Antibody Fv variants against a MarR family transcriptional regulator

The target is a bacterial MarR family transcriptional regulator: MRLRLERVYEPPPHPDGIRILVDRLWPRGLSKAKAGIDFWAKEVAPSNELRDWYQHELEKWPEFRRRYREELKNNDAAVKELIAKLGNGNATLLFGSRELNHNNAVVLKEYLETLR

The starting Fv, with VH and VL each numbered sequentially: VH: QVQLVQSGAEVKKPGASVKVSCKASGYTITKHGLNWVRQAPGQGLEWMGWIIPKFGVANYAQKVQGRVTMTADTSTSTAYMDLRSLRSDDTAVYYCARYDGLGGITTMAVWGQGTTVTVSS VL: DIVMTQTPLSLSVTPGQPASISCKSSQSLVFSDGNTLLYWYLQKPGQPPQLLIYKVSNRFSGVPDRFSGSGSGTDFTLKISRVEAEDVGIYYCMQDVNGPPTFGQGTKVEIK

Every structure and binding outcome here is a computed prediction, and none is measured in an experiment.

Q: True or false: with VL L37S and VL D96K, the Fv is predicted to bind less well than its parent, the best design so far.

A: True, far less well. In the parent, VL L37 rests against target R2, and VL D96 forms salt bridges with target R2 and R116. The candidate has no reliable pose. A lysine between two arginines is probably repelled, though the shorter side chain at VL 37 may also matter.

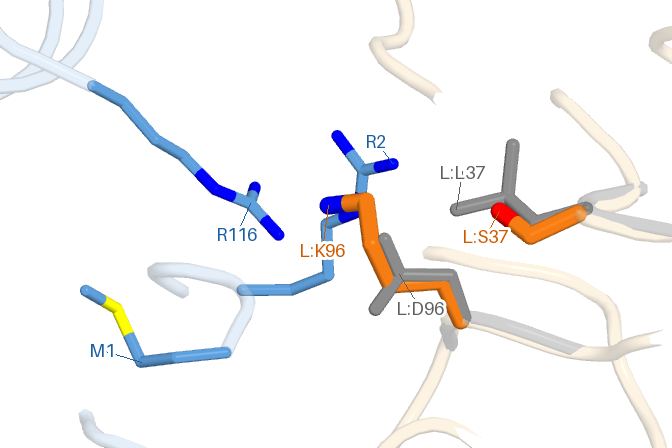
VL D96K and L37S are overlaid on the parent's pose near target M1, R2 and R116, with old side chains gray, new ones orange and target residues blue. Throughout, dashed lines are the polar contacts of just the one model drawn; a bond that most other predictions lack is treated as absent in the text.

Q: Is the VH T106H candidate a stronger predicted binder than the parent?

A: No, about equivalent, so the parent stays. Threonine hydrogen-bonds to target R2 and R116. Histidine instead bonds to the backbone of target E113 and lies against E113 and R116. Elsewhere, VH N59 gains a hydrogen bond to target G87, and VL D96 loses its bridge to target R116. These changes may cancel out.

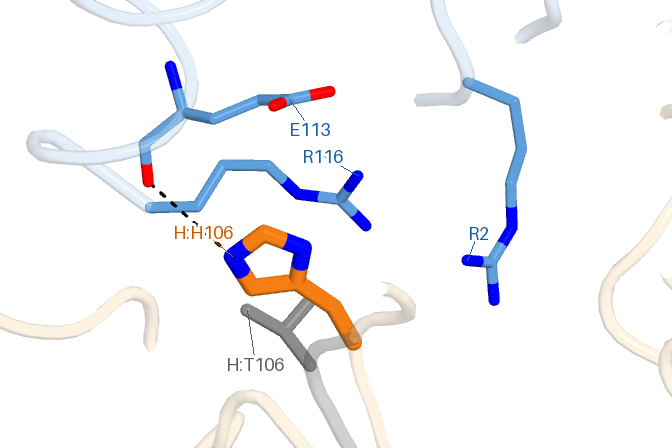
VH T106H is shown with target R2, E113 and R116.

Q: What does VH I52F do to modelled binding?

A: It impairs binding severely. This CDR-H2 isoleucine meets I83 on a target helix, and with phenylalanine the Fv cannot be placed with confidence. The ring may be too bulky for the space.

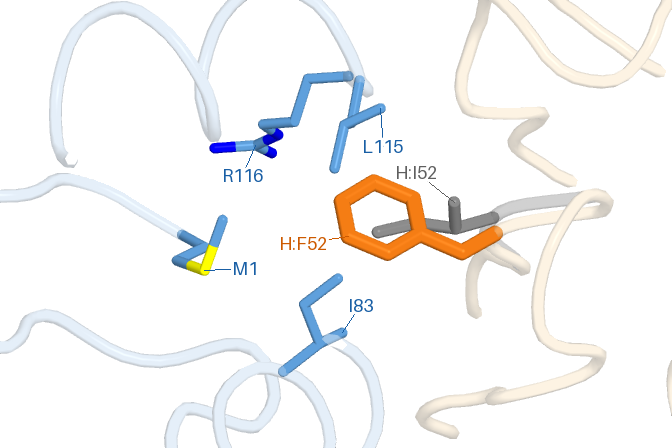
VH I52F is shown with target M1, I83, L115 and R116.

Q: How does a candidate with VH I52G and VH T106L compare with the parent in predicted affinity?

A: It falls far short, with no dependable pose. Glycine removes the side chain that touches target I83, and leucine lacks the hydroxyl that threonine offers near target R2 and R116. Either loss could be responsible.

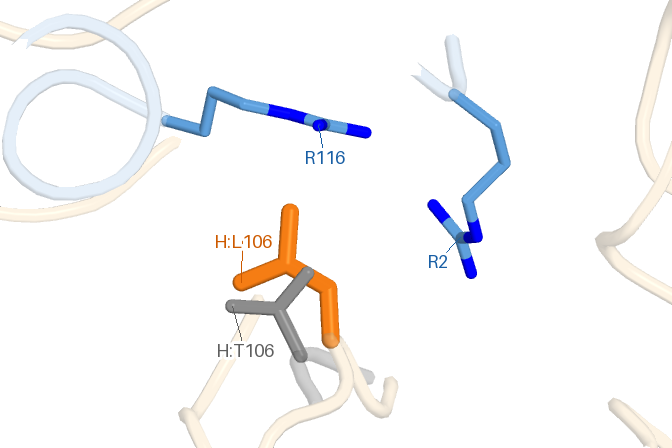
VH T106L is shown with target R2 and R116.

Q: True or false: VL V97F lowers predicted binding.

A: False; it binds about as well, and the swap is set aside. Both residues only graze target R2 and N90 from CDR-L3, so the larger ring seems to find little to hold in this parent.

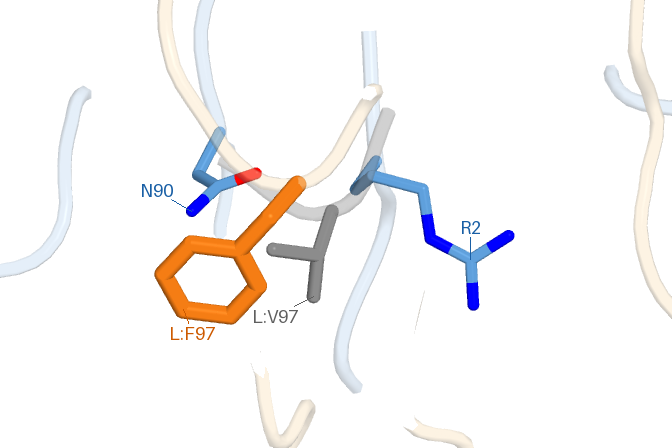
VL V97F is shown with target R2 and N90.

Q: Is the VH G33K candidate expected to bind more strongly than the parent?

A: No, much more weakly. This CDR-H1 glycine makes a backbone-to-backbone hydrogen bond with target R116, the chain's last residue. The candidate's pose is uncertain, but a long, positive lysine could crowd that close approach and repel the arginine.

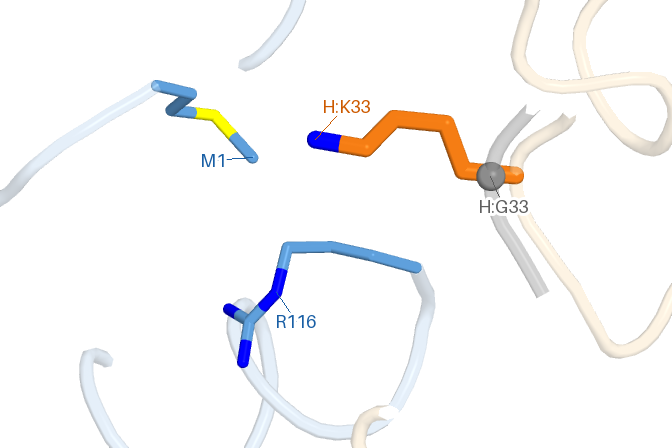
VH G33K is shown with target M1 and R116.

Q: What effect does VH G101R have on computed binding?

A: It enhances binding, and this candidate becomes the parent. The CDR-H3 glycine has no steady contact, whereas arginine reaches E113 on a target helix and forms a salt bridge, the likely source of the gain. VL Y39 also picks up a hydrogen bond to target R2, while VL D96 loses its bridge to target R116.

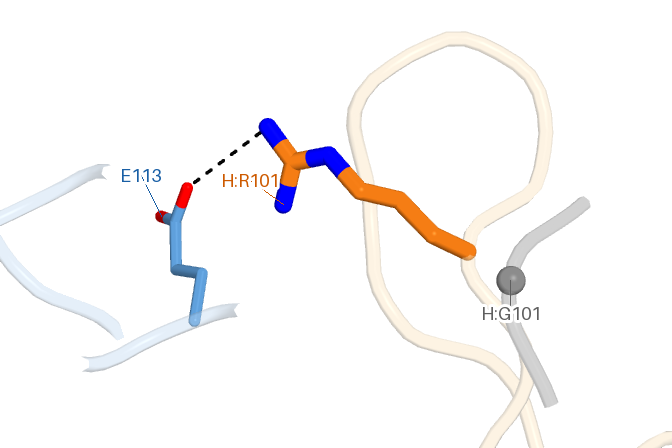
VH G101R is shown with target E113.

Q: How does predicted affinity with VH F55R and VL F31W measure up to the parent's?

A: It falls far below. VH F55 lies across target D76, V79, K80, I83 and L115, and VL F31 covers the target strand from R2 to R4. No trustworthy pose emerges after the swaps. Arginine may suit the partly hydrophobic helical patch poorly, or tryptophan may crowd the strand; their effects cannot be separated.

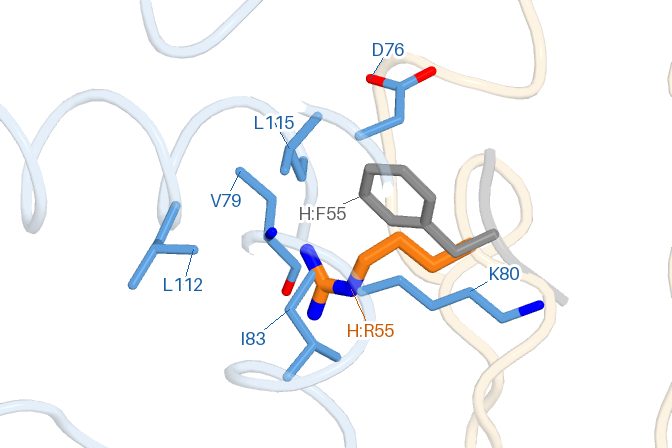
VH F55R is overlaid on the parent's pose beside target D76, V79, K80, I83, L112 and L115.

Q: True or false: VH Y99Q together with VL G99Q weakens modelled binding.

A: False; it binds about as well, and neither swap is kept. Glutamine at VH 99 still touches target R116 but lacks tyrosine's hydrogen bond. At VL 99, glutamine settles against target M1 and N88, where glycine only skims N88. VH I52 also gains contact with target R116, and VH N59 bonds to the backbone of target N88. These additions may offset the loss.

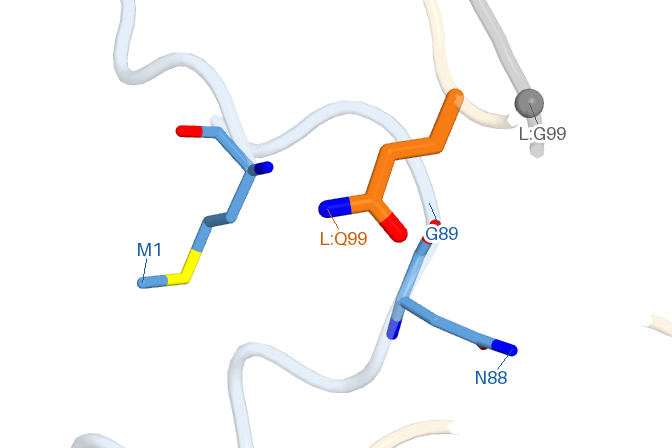
VL G99Q is shown with target M1, N88 and G89.

Q: Does VL N98G make a stronger predicted binder?

A: No, a roughly equivalent one, and the parent stands. In this parent the asparagine only brushes target R4, D16 and N90, and glycine still brushes N90, so there is apparently little to lose.

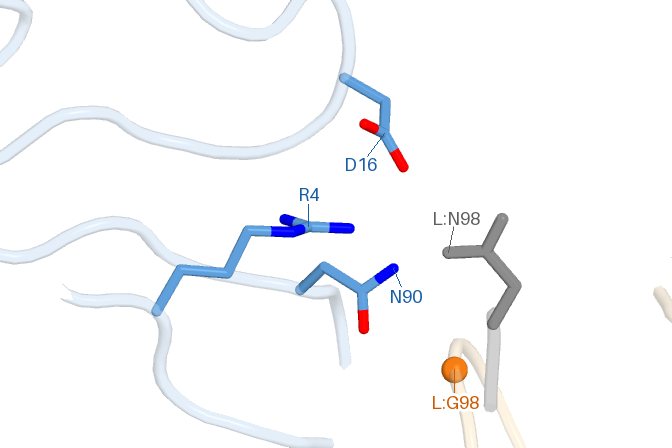
VL N98G is shown with target R4, D16 and N90.

Q: What does VH T106H do to predicted binding now that the parent carries VH R101?

A: It enhances binding and is carried forward. Histidine again trades threonine's hydrogen bonds to target R2 and R116 for one to the backbone of target E113, while touching E113 and R116. This time VL D96 regains its bridge to target R116. The same swap is neutral without VH R101, which suggests that the two residues cooperate around target E113.

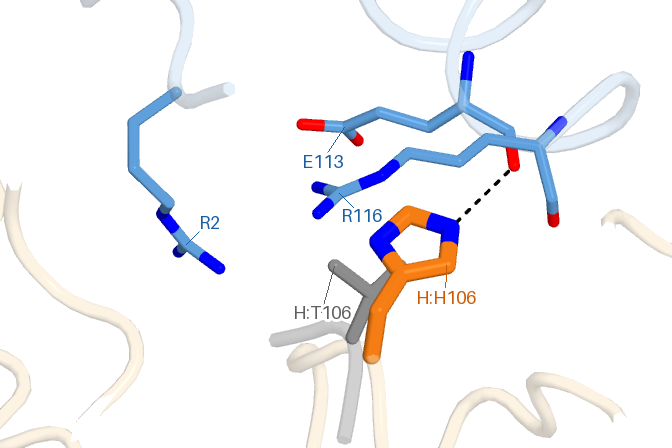
VH T106H is shown with target R2, E113 and R116.

Q: How does the VH R101S candidate compare with the parent in expected affinity?

A: It falls short, so arginine stays. Serine makes no steady contact, the salt bridge to target E113 disappears, and VL D96 loses its bridge to target R116. As with glycine, this suggests that the position needs reach and positive charge.

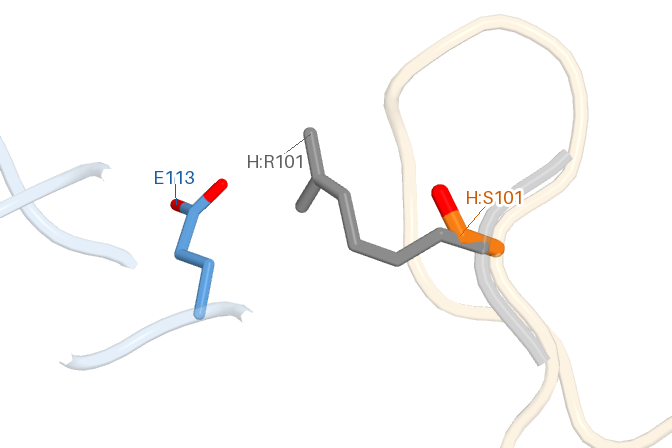
VH R101S is shown with target E113.

Q: True or false: with VH F55L and VL L37Y, the Fv is predicted to bind less well than the parent.

A: False; it binds better, and both swaps are kept. Leucine covers less than phenylalanine, retaining target D76 and V79, while tyrosine takes over the contact with target R2. VL N98 now rests on target N90. VH R101 loses its packing against target E113 but keeps the salt bridge, and VL D96 loses its bridge to target R116. The contacts do not readily explain the gain, and neither swap can be credited alone.

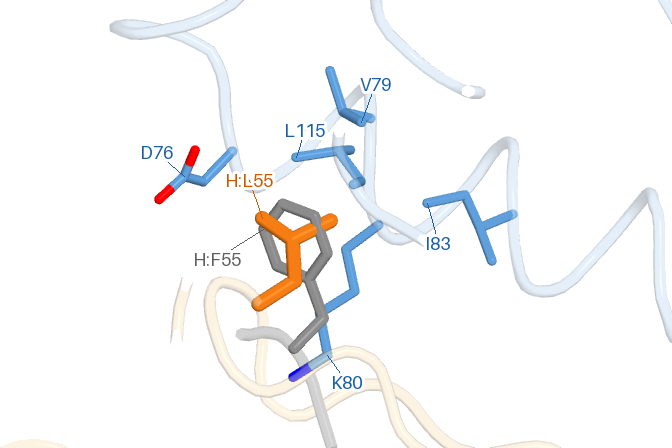
VH F55L is shown with target D76, V79, K80, I83 and L115.

Q: Is the VL F31D candidate a stronger modelled binder than the parent?

A: No, weaker. Aspartate forms salt bridges with target R2 and R4, but gives up phenylalanine's packing against target L3, R4 and N90. VL V97 and VL N98 also lose their hold on target N90. Broad coverage by a ring seems to be worth more here than matching charges.

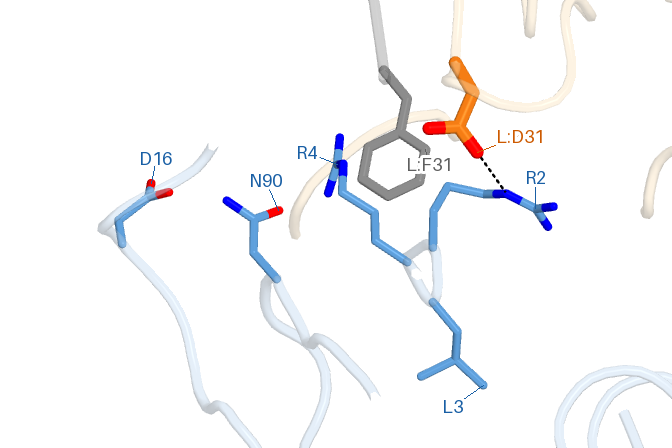
VL F31D is shown with target R2, L3, R4, D16 and N90.

Q: What does VL V97F do to computed binding in the current parent?

A: It enhances binding and is kept. Both residues hydrogen-bond to target N90 through their backbone, but with phenylalanine, nearby VL G99 gains a backbone-to-backbone bond with target N88. The ring may help position CDR-L3. Since this swap is neutral in the starting Fv, its benefit appears to depend on the intervening changes.

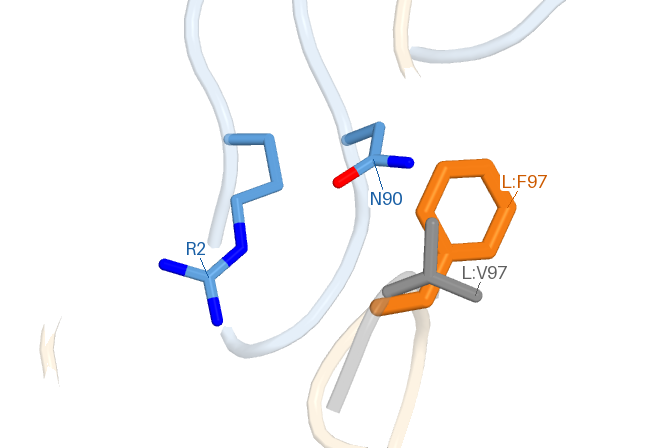
VL V97F is shown with target R2 and N90.

The best design overall carries VH F55L, G101R and T106H with VL L37Y and V97F. It has a confidently modelled interface and is predicted to bind far better than the starting Fv.

Its sequence is: VH: QVQLVQSGAEVKKPGASVKVSCKASGYTITKHGLNWVRQAPGQGLEWMGWIIPKLGVANYAQKVQGRVTMTADTSTSTAYMDLRSLRSDDTAVYYCARYDRLGGIHTMAVWGQGTTVTVSS VL: DIVMTQTPLSLSVTPGQPASISCKSSQSLVFSDGNTYLYWYLQKPGQPPQLLIYKVSNRFSGVPDRFSGSGSGTDFTLKISRVEAEDVGIYYCMQDFNGPPTFGQGTKVEIK

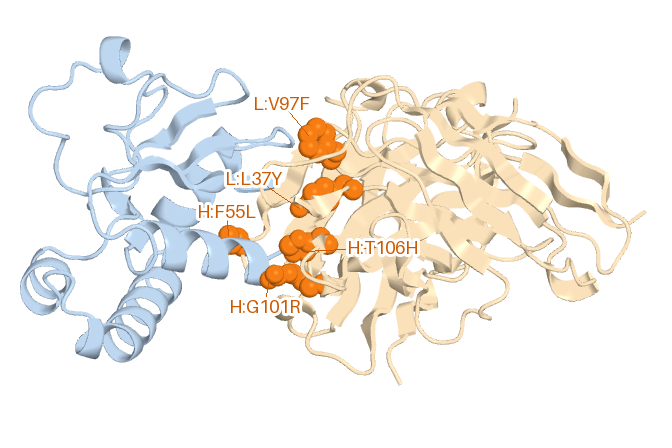
The whole final complex is shown with the target pale blue, the Fv pale orange and the side chains that differ from the start as orange spheres.

Q: What does this target want from a binder?

A: Around target E113 and R116, the predictions favor a long, positive side chain at VH 101 together with histidine at VH 106, while VH G33 and VH Y99 hydrogen-bond to target R116. On the helical patch around target V79, I83 and L115, they favor medium-sized hydrophobic residues such as VH I52 and L55, with VH K54 pairing with target D76.

Along the target strand from R2 to R4, the favored design has aromatic rings at VL 31 and 37 and an acid at VL 96. That acid retains its bridge to target R2, whereas its bridge to target R116 comes and goes without tracking the outcomes. The target loop at N88 and N90 is held partly by the CDR-L3 backbone, with phenylalanine favored at VL 97 once the other swaps are present.

The predictions argue against lysine at VH 33, phenylalanine at VH 52, a short residue at VH 101 and aspartate at VL 31. They also disfavor VL L37S with D96K, VH I52G with T106L, and VH F55R with VL F31W, though only as pairs. A swap that is neutral in one parent can be worth retrying after its surroundings change.